# Shaping a helical minibinder against a MerR-type protein

Our target is an HTH merR-type domain-containing protein, or possibly one domain of it. The site we begin with runs from Q72 to E84, where a loop carrying Y76, L77 and P78 joins two helices, and also includes K35. The binding effects we discuss come from computation rather than experiment, as do the structures.

Target sequence: MSPVGPARSQQRARWGIGQVLSELRTDFPDVSISKIRFLETEGLVEPERTQSGYRKFSRADVERLRYVLSAQRDQYLPLRVIREHLDAMDRGLDPPAAAGEPARAPQSRPDPEADMVDDDAPDRLRMSRLELLASSGLTDEQLTAFVGYGLLSPVAGTDHYDGTALRVATTLAAMAGYGLEPRHVRAYKTAAERQVGLIGQVAAPYRAQRGGDAQARAADVVRHLGQLSVQLHAALVDQGLAGMR

Starting binder, 63 residues: SLEELYEKLKKAAETSSNEEALLYQMGRIMKKYVKDKSNRDEANELVNEAYEKWVEIQEEKKQ

The binder meets this site with its second and third helices. We compare each variant with the reference, meaning the best design so far. Substitutions always belong to the binder.

## S17K and Y51V

Binder S17 sits in a loop without a steady target contact, while Y51, on helix 3, packs against the target's P78, R80 and V81. When these substitutions are modeled, the complex is strongly destabilized, and no reliable pose emerges. Valine may be too short to replace the ring, though two changes share the result.

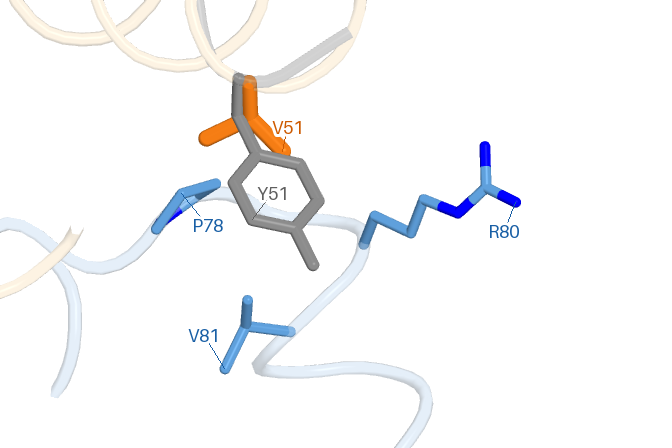
Y51V overlaid on the reference pose near target P78, R80 and V81, with the old side chain gray, the new one orange and target residues blue. Each close-up shows one of several predicted models, with close polar atoms joined by dashes; a bond that most other predictions lack is treated as absent in the text.

## E20W and Q25T

Both positions lie on helix 2, and neither holds a steady target contact. Once these substitutions are in the sequence, predicted affinity is much lower, with no dependable pose. The original contacts offer no explanation.

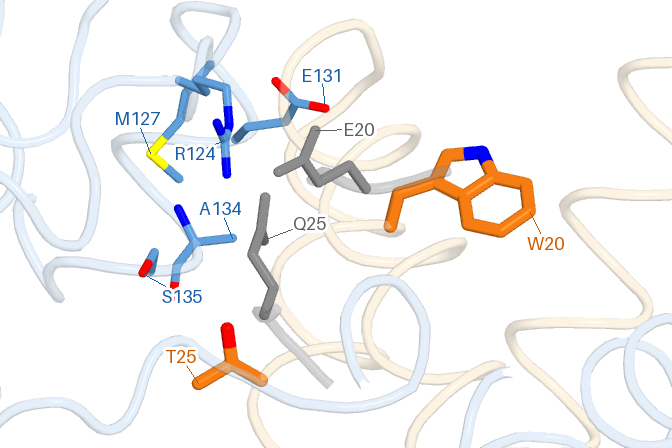
Q25T and E20W overlaid on the reference pose, with target R124, M127, E131, A134 and S135.

## E20W and M26Y

Now E20W is paired with a change at M26, a helix 2 residue resting on the target's P78. This is likely a far poorer binder than the reference, and its placement is uncertain. Two bulky rings may be hard to accommodate, but we cannot separate their effects.

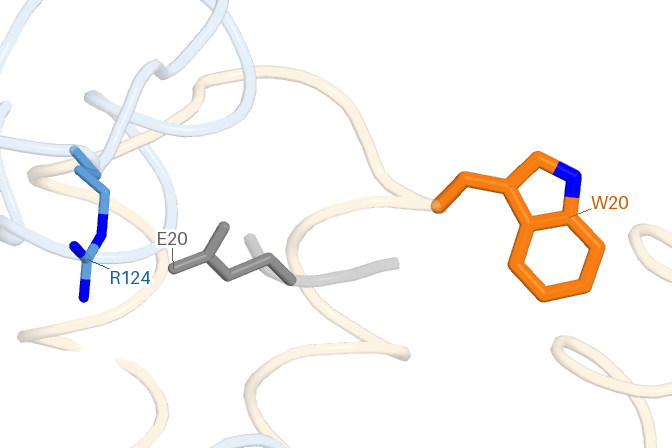
E20W overlaid on the reference pose beside target R124.

## Y24I and N44L

Y24, on helix 2, has no steady target contact, and N44, on helix 3, lies against the target's Q72. Predicted binding after these substitutions is better than that of the reference, so both are carried forward.

The pose shifts, and binder M26 leaves target P78. I24 still has no steady partner, but L44 reaches the target's Y76 as well as Q72. A nonpolar leucine plausibly suits that aromatic ring, although either substitution could contribute.

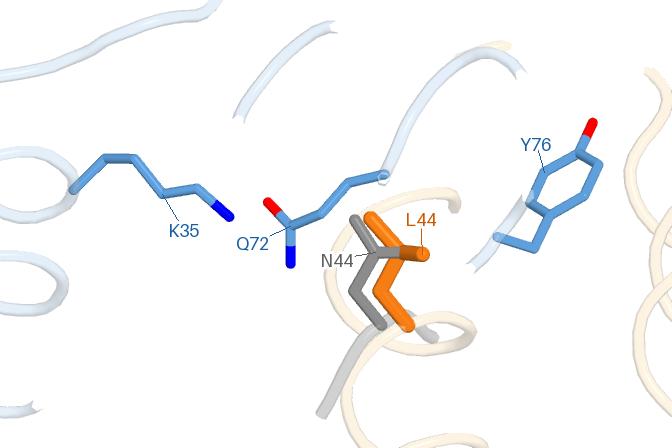
N44L with target K35, Q72 and Y76.

## L23N and V34A

On helix 2, L23 packs against the target's P78 and V81, and V34 grazes its Y76. Modeling this pair leaves the complex greatly destabilized, without a trustworthy pose. A polar asparagine facing proline and valine is a reasonable suspect, but trimming V34 may also matter.

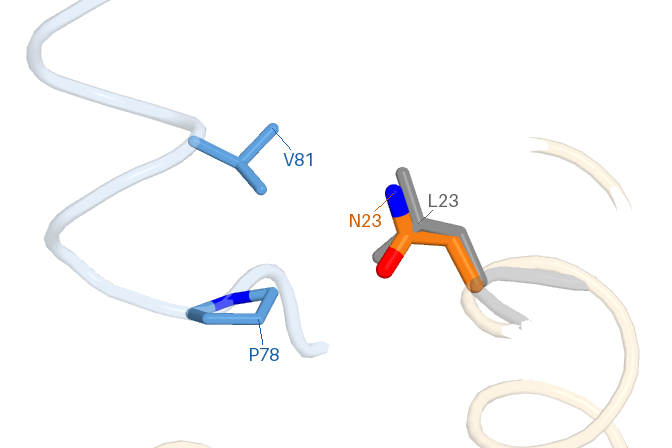
L23N overlaid on the reference pose at target P78 and V81.

## L23N, K31L and Y51H

Binder L23 and Y51 both cover the target's P78 and V81, with Y51 also meeting R80, while K31 on helix 2 leans on target Y76. With all three replaced, affinity is expected to fall sharply, and the model finds no convincing pose. Making two residues more polar over the same nonpolar patch probably hurts, though none of the changes is isolated.

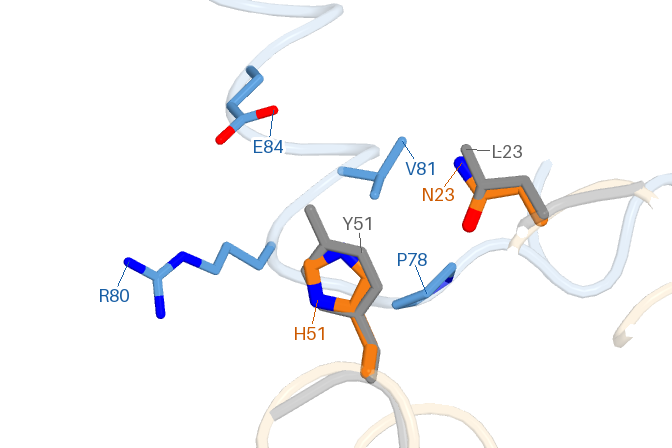
Y51H and L23N overlaid on the reference pose, with target P78, R80, V81 and E84.

## A21V

A21 is a small helix 2 residue with no steady target contact. Valine here likely makes a better binder than the reference, and we keep it.

V21 packs against the target's M127, and its neighbors engage too. The backbone of binder S17 hydrogen-bonds to target E131, binder I24 meets S135, and binder Q25 meets A134. A little extra nonpolar bulk seems to settle this end of the helix against a second target patch.

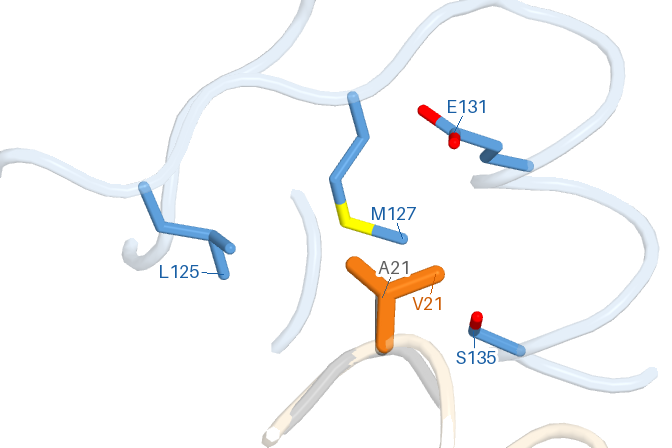
A21V, with the old binder overlaid on the new pose, near target L125, M127, E131 and S135.

## G27K and K31R

Along helix 2, G27 only brushes the target's Q75 and Y76, while K31 rests on Y76. Computed binding after these substitutions improves on the reference, and both stay.

K27 hydrogen-bonds to target Q75, R31 keeps the contact with Y76, and binder M26 returns to target P78. Lysine can reach a polar partner that glycine cannot, which may explain the gain, though arginine could help too.

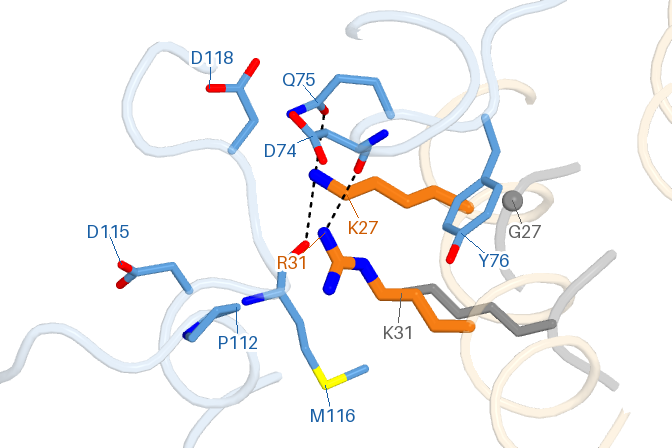
G27K and K31R with target D74, Q75, Y76, P112, D115, M116 and D118.

## E20W and K27L

In the current reference, binder E20 lies against target L125, and K27 bonds to target Q75. When these substitutions are modeled, the complex is severely destabilized and has no reliable pose. Leucine cannot supply the hydrogen bond, but the tryptophan clouds the interpretation.

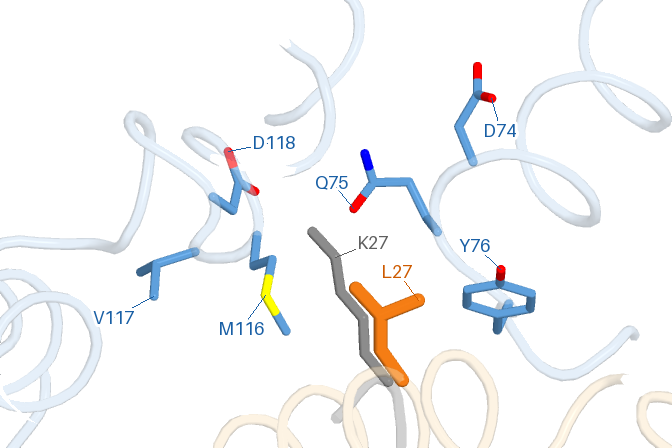
K27L overlaid on the reference pose, with target D74, Q75, Y76, M116, V117 and D118.

## K27A

Here we change only the lysine that bonds to the target's Q75. Once alanine is in its place, predicted affinity is much lower.

A27 merely skims target Q75 and Y76. Farther away, binder S17 loses its hydrogen bonds to target E131, and binder M26 loses P78. This single substitution suggests that the lysine helps seat the whole helix.

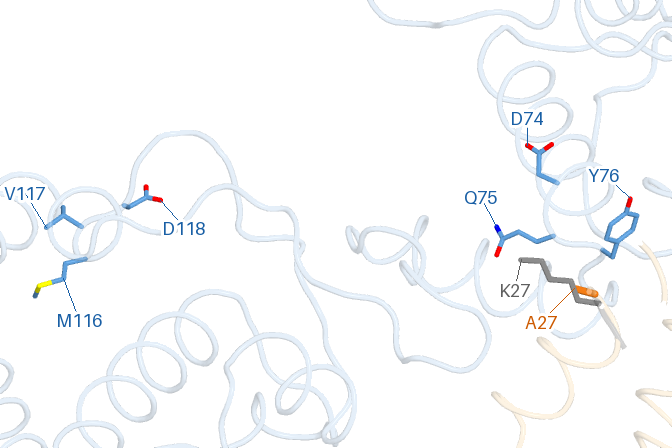
K27A with target D74, Q75, Y76, M116, V117 and D118.

## S17P, R40P and E45L

Binder S17 hydrogen-bonds to target E131 through both backbone and side chain. On helix 3, R40 lightly touches the target's R73 and Y76, and E45 grazes F38. Together, these substitutions likely give a poorer binder than the reference.

L45 now packs on target F38, but neither proline holds a steady contact. The pose shifts, separating binder V21, I24 and Q25 from target E131, L166 and S135, respectively. Proline has neither a backbone NH nor a hydroxyl to offer at 17, and may distort the helix at 40.

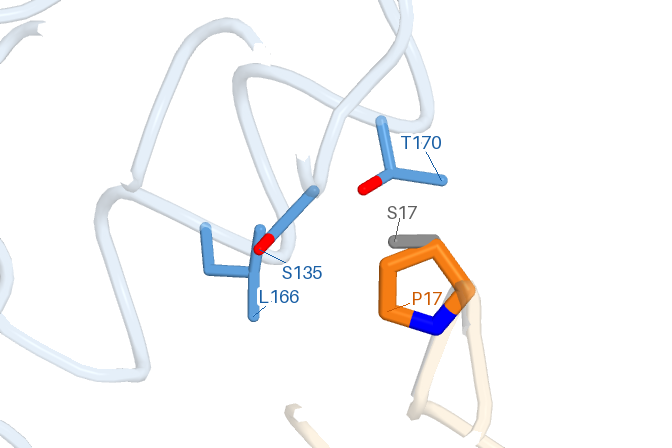
S17P, with the old binder overlaid on the new pose, near target S135, L166 and T170.

## E20W, R28T and Y51E

Binder E20 contacts target L125, R28 on helix 2 stretches over target S135, S136 and G137, and Y51 covers target P78, R80 and V81. Predicted binding after these substitutions is far worse than that of the reference.

W20 still meets L125, but T28 only brushes S135, and E51 gives up V81. Binder E51 and E19 form salt bridges to target R80, while binder E52 loses its own. The new charge pairs apparently do not make up for the lost packing.

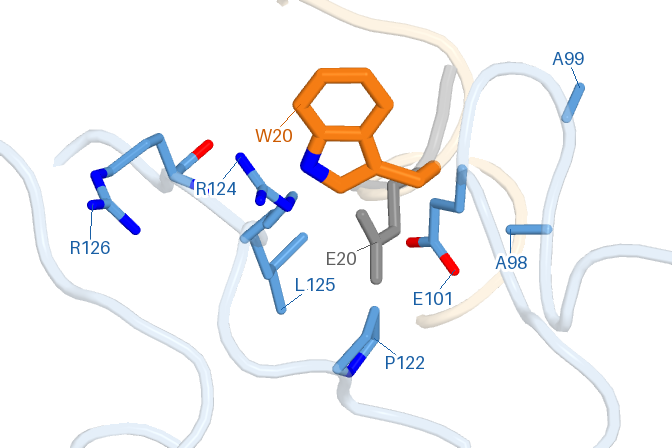
E20W with target A98, A99, E101, P122, R124, L125 and R126.

## K27N and K35L

Binder K27 bonds to target Q75, whereas the binder's own K35, on helix 2, has no steady target contact. In the model, this pair strongly destabilizes the complex, leaving its pose uncertain. Asparagine can form hydrogen bonds but may lack the reach, and we cannot exclude an effect of K35L.

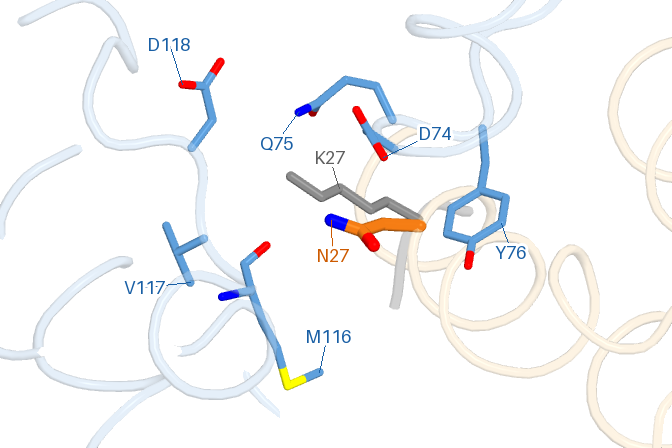
K27N overlaid on the reference pose, with target D74, Q75, Y76, M116, V117 and D118.

## Y51V

We now change Y51 alone, where it spans the target's P78, R80 and V81. With valine there, expected affinity is far lower.

V51 retains P78 and R80 but no longer reaches V81. Being nonpolar seems insufficient here: the position probably needs the size and broad face of the ring.

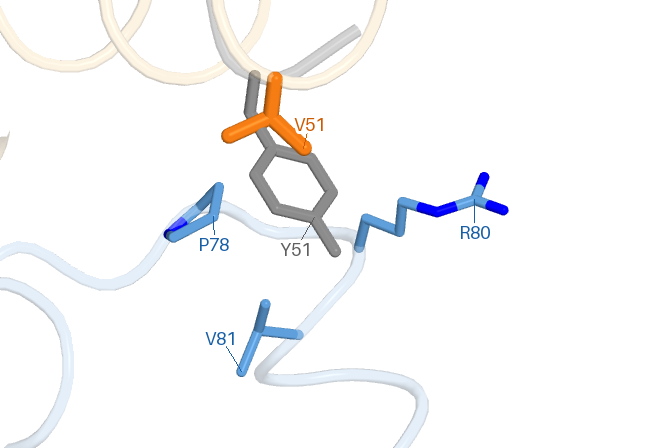
Y51V with target P78, R80 and V81.

## L44V and E45D

On helix 3, L44 packs against the target's Q72 and Y76, and E45 lightly touches F38. These shorter side chains likely make a poorer binder than the reference.

V44 keeps only Q72, D45 grazes target K35, and binder D41 loses its salt bridge to that lysine. Losing Y76 fits the idea that leucine's length matters, though both new residues also favor helices less.

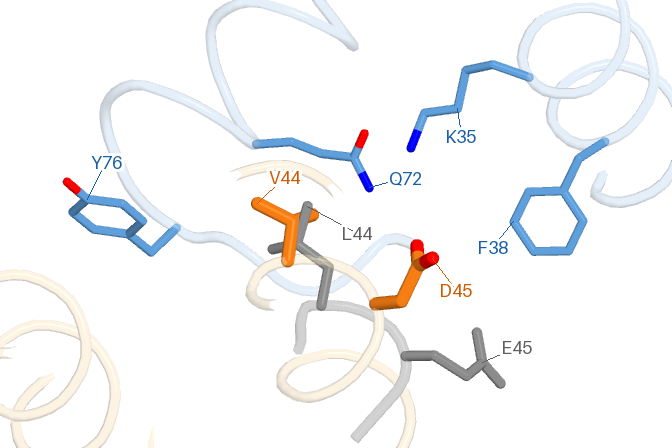
L44V and E45D with target K35, F38, Q72 and Y76.

## T15I, Q25I and K32E

T15 on helix 1 and K32 on helix 2 have no steady target contacts. Binder Q25 packs on the target's A134 and S135 and hydrogen-bonds to the serine. Modeled binding after these substitutions is better than that of the reference, and all three are carried forward.

I15 reaches target L130, and I25 keeps the packing without the hydrogen bond. Binder R28 gains a hydrogen bond to the backbone of target A134, while E32 has no steady partner. Added nonpolar contact is a plausible explanation, but the credit belongs to the group.

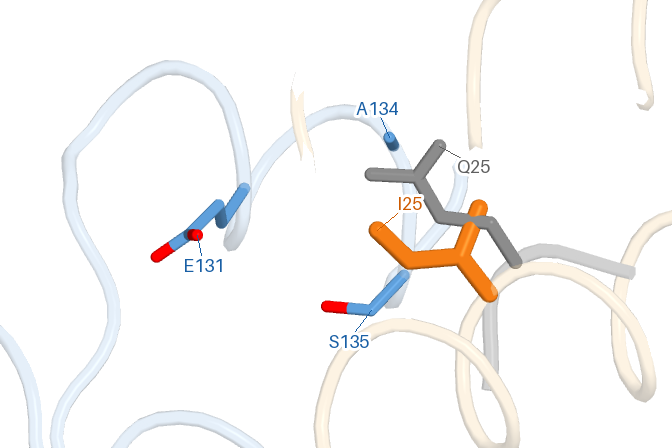
Q25I with target E131, A134 and S135.

## R40L

R40, on helix 3, makes only glancing contact with the target's R73 and Y76. When leucine is modeled there, the stability of the complex is about the same, and the reference stands.

L40 does pack against Y76. Other binder residues already cover that ring, so further contact may add little.

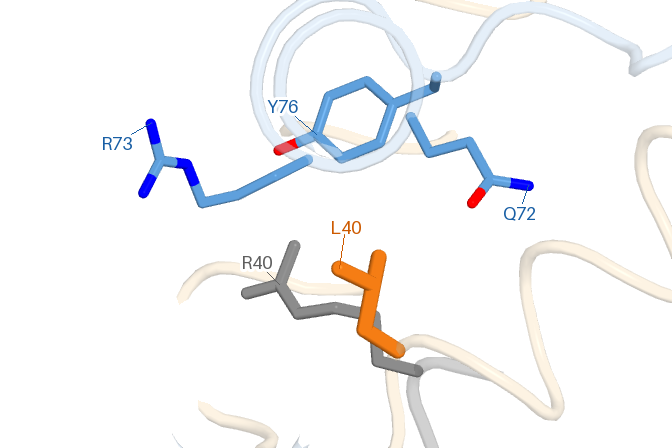
R40L with target Q72, R73 and Y76.

## The resulting design

The best design overall carries T15I, A21V, Y24I, Q25I, G27K, K31R, K32E and N44L. It is predicted to bind far better than the starting binder, with a confidently modeled interface.

Final sequence: SLEELYEKLKKAAEISSNEEVLLIIMKRIMREYVKDKSNRDEALELVNEAYEKWVEIQEEKKQ

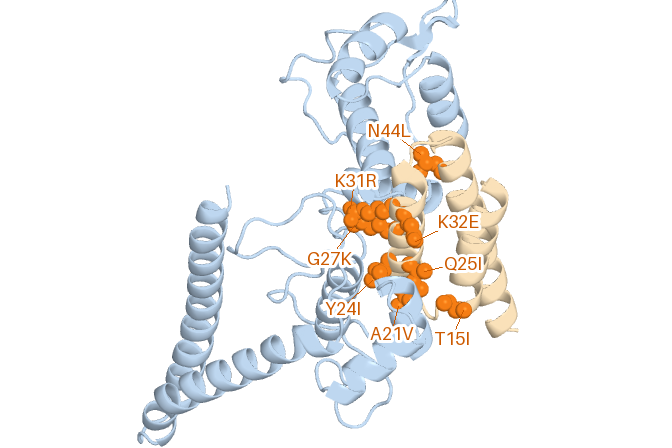
The whole final complex, with the target pale blue, the binder pale orange and side chains that differ from the start as orange spheres.

## What this target wants

The predictions favor a binder that covers two patches. At the first, binder L23 and Y51 supply nonpolar bulk over the target's P78 and V81, while M30, R31, V34 and L44 surround target Y76. A long hydrogen-bond donor at 27 reaches target Q75. Around these, binder N48 bonds to the backbone of target L79, and D41 and E52 pair with target K35 and R80.

At the second patch, the models favor branched nonpolar side chains at binder positions 15, 21, 24 and 25, facing target L130, M127, L125, L166 and A134. Binder S17 and R28 add hydrogen bonds to target E131 and the A134 backbone.

Single substitutions give the clearest support to valine at 21, lysine at 27 and tyrosine at 51, so the predictions argue most firmly against shrinking these. They also caution against asparagine at 23, tryptophan at 20, prolines at 17 and 40, and shorter residues at 28 and 44, although those appear only alongside other changes.